Refining an antibody against a bacterial ABM domain

The starting design was an antibody Fv whose heavy-chain CDR-H3 lay between a helix and an edge strand of its target, a bacterial ABM domain-containing protein. Every structure and effect described here was computed, not measured. Numbering runs sequentially along each chain.

Target: MAVTLRYVFSIPTAKEGEFTKWLHEEKASLNEQPGLIGGKVYKSIQADSKFNFINVAIWESEEQYRQAYEKHVPRAKARLVELGAEITRGSYQVALEY

Starting design: VH: EVQLVESGGGLVQPGGSLRLSCAASGFQDSDDFAHWVRQAPGKGLEWVASILVSDGSISYADSVKGRFTISADTSKNTAYLQMNSLRAEDTAVYYCAREDFGFSDEILTLVNLDYWGQGTLVTVSS VL: DIQMTQSPSSLSASVGDRVTITCRASQSIYSYLAWYQQKPGKAPKLLIYSASRRPSGVPSRFSGSRSGTDFTLTISSLQPEDFATYYCQQLAGLLITFGQGTKVEIK

Heavy-chain E106 and L108 paired backbone to backbone with target R89 and I87, while heavy-chain E99 formed a salt bridge with target K77 on the helix. Light-chain Y30 and Y32 covered the turn around target G84. Each step was judged against the baseline, the best design up to that point.

The first step combined heavy-chain G102H with light-chain Y30L and L94G, and the predicted advantage went to the baseline. The G102 backbone had hydrogen-bonded to target R89, Y30 had rested on target P12 and G84, and L94 on target A78. The variant could not be placed reliably, so its contacts offered no explanation.

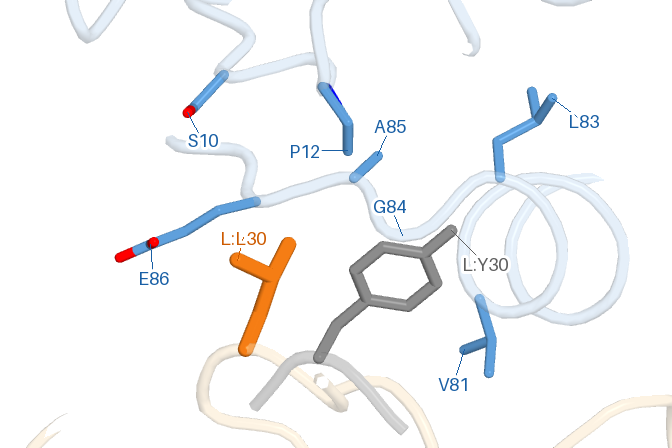
Light-chain Y30L near target P12 and G84, with the old side chain gray, the new one orange and target residues blue. In every panel, a dashed line is a polar contact in that particular model; the description keeps to bonds found in a majority of the models.

When heavy-chain L110F was introduced, predicted binding improved. Leucine had touched target L80 and V81. Phenylalanine kept both, along with the backbone hydrogen bond to target K77, and added packing against target V73 and K77. The larger ring probably filled this greasy patch more completely. This became the baseline.

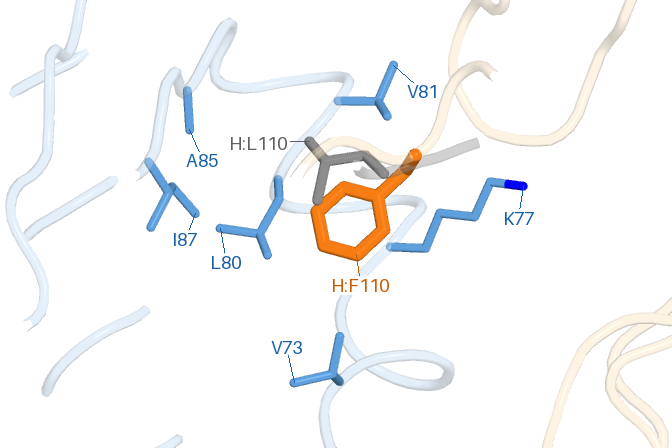
Heavy-chain L110F among target V73, K77, L80 and V81.

The next variant carried heavy-chain F33V and D55Q with light-chain Y30M, and it underperformed the baseline in predicted binding. F33 had lain against target P74 and K77, D55 had grazed target R75, and Y30 had covered target P12 and G84. Losing two aromatic rings may have cost packing, but no dependable model emerged to show it.

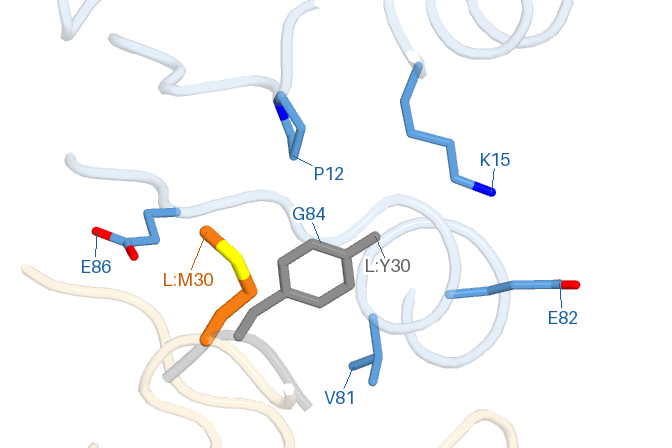
Light-chain Y30M near target P12 and G84.

The predicted effect of heavy-chain F33G and F101Y with light-chain L91D was a large reduction in binding. The original residues had all met the helix: F33 at target P74 and K77, F101 at V73 and P74, and L91 at K77 and V81. Deleting a ring and putting a charge beside valine were both plausible costs, though the variant's position was too uncertain to tell.

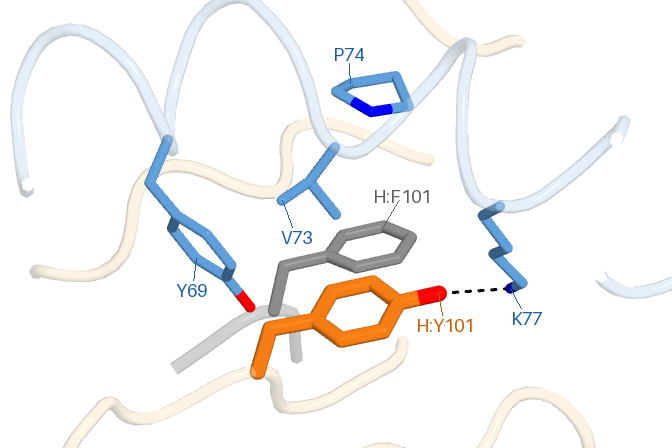
Heavy-chain F101Y near target V73 and P74.

Heavy-chain F110Y was then set against the baseline, which held a large predicted advantage. The variant had no trustworthy placement, yet it differed by a single hydroxyl. The site lined by target V73, L80 and V81 probably left that polar group without room or a partner.

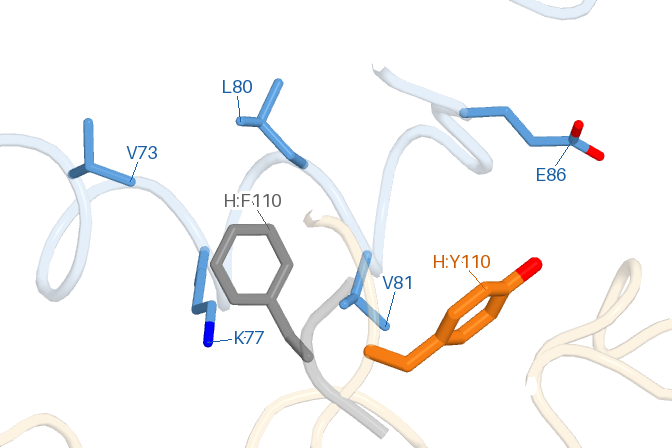
Heavy-chain F110Y beside target V73, K77, L80 and V81.

With heavy-chain F33W introduced, binding was predicted to strengthen. Tryptophan retained phenylalanine's packing on target P74 and K77 and added a hydrogen bond to the P74 backbone. Its ring NH, which phenylalanine lacks, likely made the difference. W33 was carried forward.

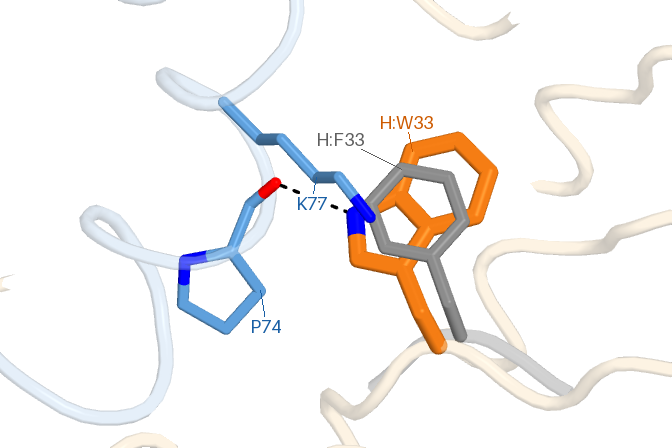
Heavy-chain F33W against target P74 and K77.

A variant bearing heavy-chain D105S roughly matched the baseline in predicted binding. Both residues hydrogen-bonded to target R89 through their backbone, which suggested that the negative charge contributed little. The baseline stayed unchanged.

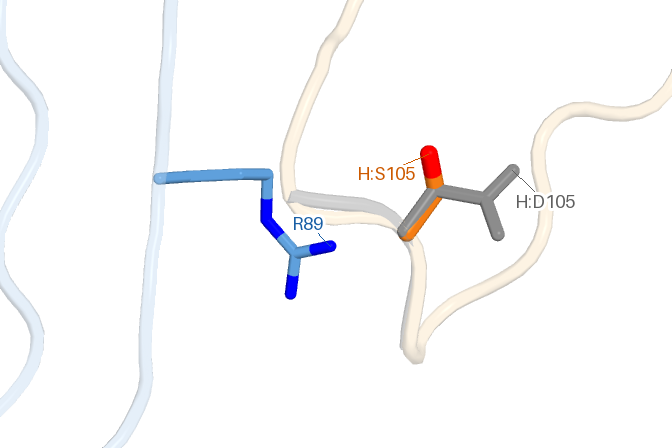
Heavy-chain D105S beside target R89.

The computed effect of heavy-chain D31Y and F103Y was about neutral. Y31 settled against target E70, which aspartate had only brushed. Y103 kept the packing on target E62, Y65, R66 and Y69 and gained a hydrogen bond to E62. The extra contacts brought no clear benefit, and neither substitution was kept.

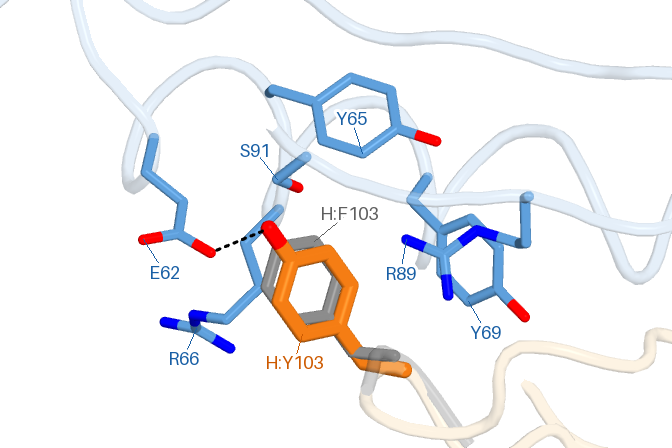
Heavy-chain F103Y among target E62, Y65, R66 and Y69.

Heavy-chain D105S and L108I were compared together with the baseline, and the predicted advantage went to the variant. Leucine had touched target V73 and I87. Isoleucine met target Y7, Y69, I87 and R89 and preserved the backbone pairing, while S105 held the bond to R89. Since D105S alone had been neutral, L108I was the likelier cause, perhaps because its branched shape suits a strand. Both entered the baseline.

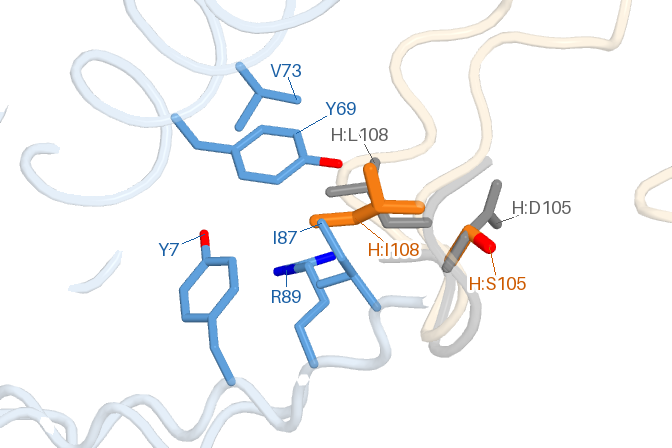
Heavy-chain L108I and D105S near target Y7, Y69, I87 and R89.

When heavy-chain F103L and F110Y were introduced, predicted binding weakened sharply. L103 gave up target E62 and Y65, though it gained E70. Y110 lost target V73, and light-chain L91 and L94 lost target K77. F110Y had already done badly alone, so the cost of F103L remained unknown.

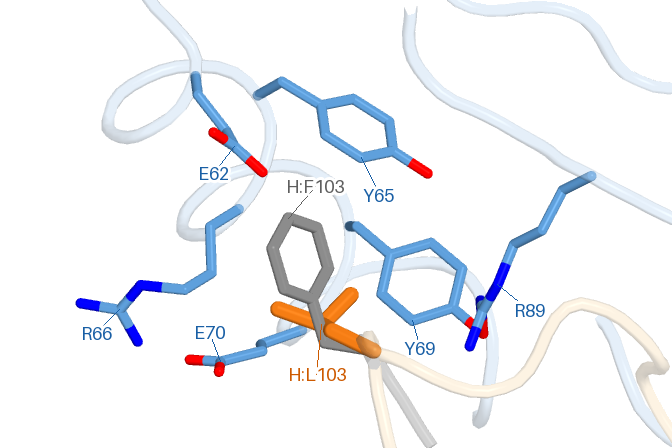
Heavy-chain F103L near target E62, Y65, R66, Y69 and E70.

The design carrying heavy-chain I108F fell short of the baseline in modelled binding. The ring kept the pairing with target I87 but traded target Y7 for V73. Contact with target K77 also shifted, with heavy-chain E99 gaining packing and light-chain L94 losing it. An aromatic ring may have been too bulky to sit as isoleucine did.

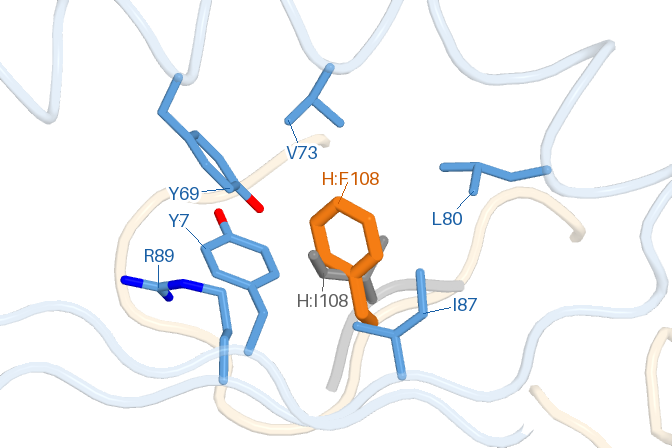
Heavy-chain I108F among target Y7, Y69, V73, I87 and R89.

The predicted effect of heavy-chain T109S was an improvement. Neither residue touched the target consistently, so contacts did not explain the gain. Removing a methyl group may have eased the loop between heavy-chain I108 and F110. S109 joined the baseline.

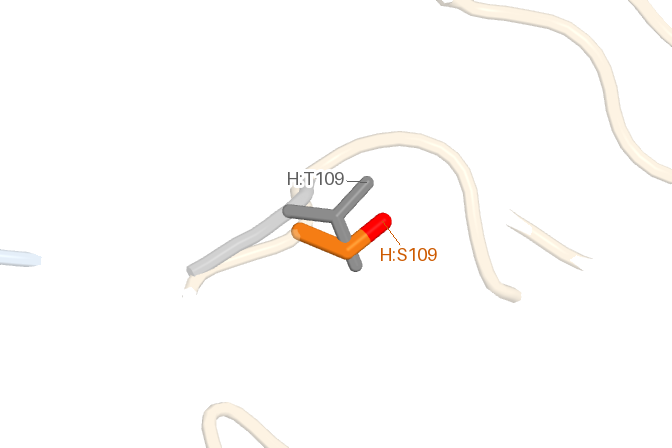
Heavy-chain T109S, with no target residue close enough to be drawn.

Heavy-chain G102L, F103E and I108Y came next, and prediction favored the baseline by a wide margin. L102 gained a backbone hydrogen bond to target R89, and Y108 bonded to target Y7 and R89. However, E103 packed against only R66 of the four target residues that phenylalanine had covered, and heavy-chain F101 lost its backbone bond to target Y69. The new bonds apparently could not offset these losses, though no one substitution could be blamed.

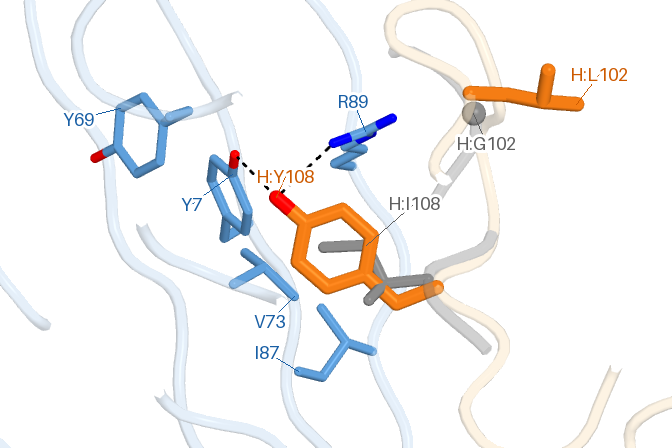
Heavy-chain I108Y and G102L near target Y7, Y69, I87 and R89.

With heavy-chain I108L and light-chain S31R introduced, predicted binding stayed about the same. Leucine exchanged target Y7 and Y69 for V73, and arginine merely skimmed target E86, to which serine had hydrogen-bonded. The contacts did not explain the tie, which suggested that isoleucine's edge over leucine depended on context. Neither change was kept.

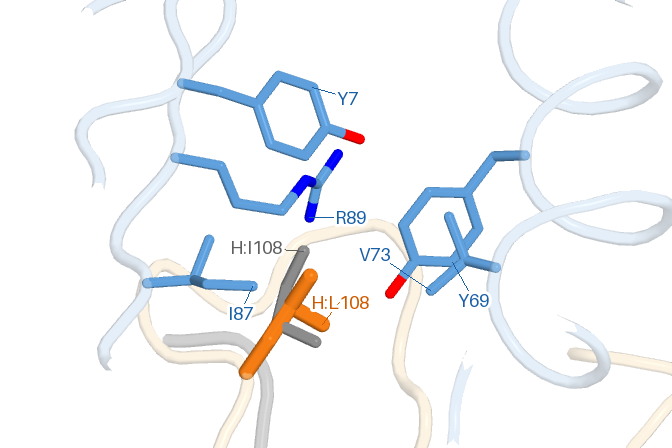
Heavy-chain I108L among target Y7, Y69, V73, I87 and R89.

A variant with heavy-chain D31W and light-chain Y32W and L94E trailed the baseline in predicted binding. W31 found no lasting contact where aspartate had brushed the helix. W32 replaced tyrosine's two hydrogen bonds, to the backbone of target L80 and A85, with one to that of V81. E94 kept target A78 but lost K77 despite their opposite charges. Heavy-chain F110 also lost target V73, while F101 gained K77. Any of the substitutions could have contributed.

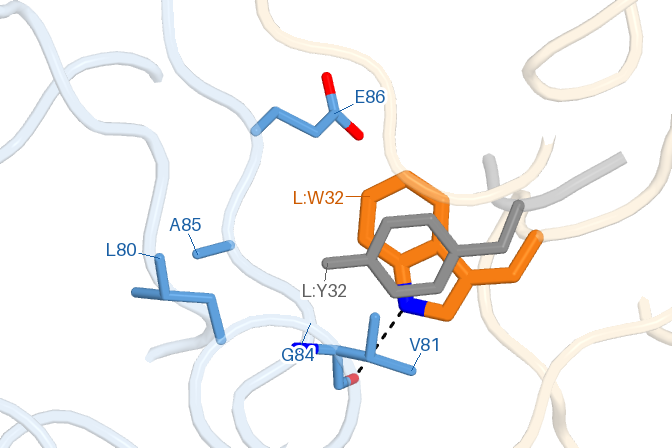
Light-chain Y32W near target L80, V81, G84 and A85.

The computed effect of heavy-chain F101N and S104D with light-chain S31N was an improvement. N101 kept the backbone bond to target Y69 and packed against that residue instead of P74. D104, like serine, only grazed target R89, although their opposite charges may have helped. N31 preserved the hydrogen bond to target E86. The credit could not be divided, and all three were kept.

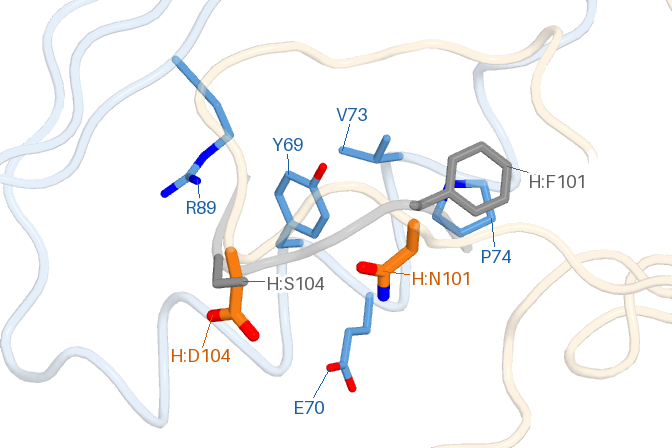
Heavy-chain F101N and S104D near target Y69, P74 and R89.

That design was the best overall, with a confidently modelled interface and far better predicted binding than the start. It carried heavy-chain F33W, F101N, S104D, D105S, L108I, T109S and F110's earlier replacement of leucine, plus light-chain S31N.

Final design: VH: EVQLVESGGGLVQPGGSLRLSCAASGFQDSDDWAHWVRQAPGKGLEWVASILVSDGSISYADSVKGRFTISADTSKNTAYLQMNSLRAEDTAVYYCAREDNGFDSEIISFVNLDYWGQGTLVTVSS VL: DIQMTQSPSSLSASVGDRVTITCRASQSIYNYLAWYQQKPGKAPKLLIYSASRRPSGVPSRFSGSRSGTDFTLTISSLQPEDFATYYCQQLAGLLITFGQGTKVEIK

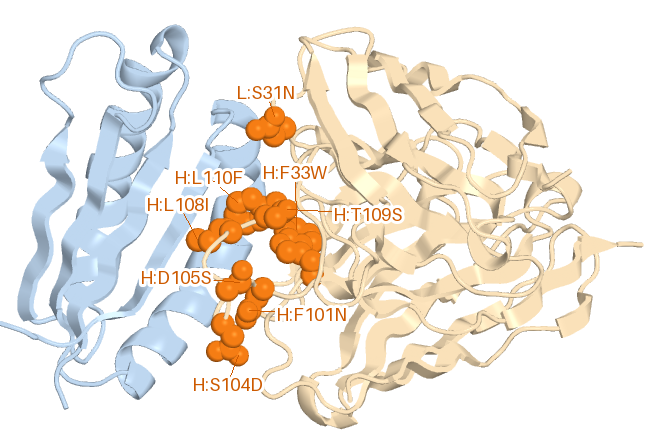
The final complex, with the target pale blue, the binder pale orange and side chains that differ from the start as orange spheres.

For this target, the predictions favored a loop that paired with the strand at I87 and R89 while packing against the helix. The clearest preferences were heavy-chain F110 on target V73, L80 and V81, heavy-chain W33 bonding to target P74, and an aliphatic side chain, probably isoleucine, at heavy-chain 108. Serine beat threonine at heavy-chain 109. The best design also retained the heavy-chain E99 salt bridge to target K77, a ring at heavy-chain 103, and light-chain Y30, Y32, L91 and L94, although none was tested alone. The predictions argued against tyrosine at heavy-chain 110 and phenylalanine at 108 and, less directly, against shrinking the rings at heavy-chain 33 and 103 or light-chain 30.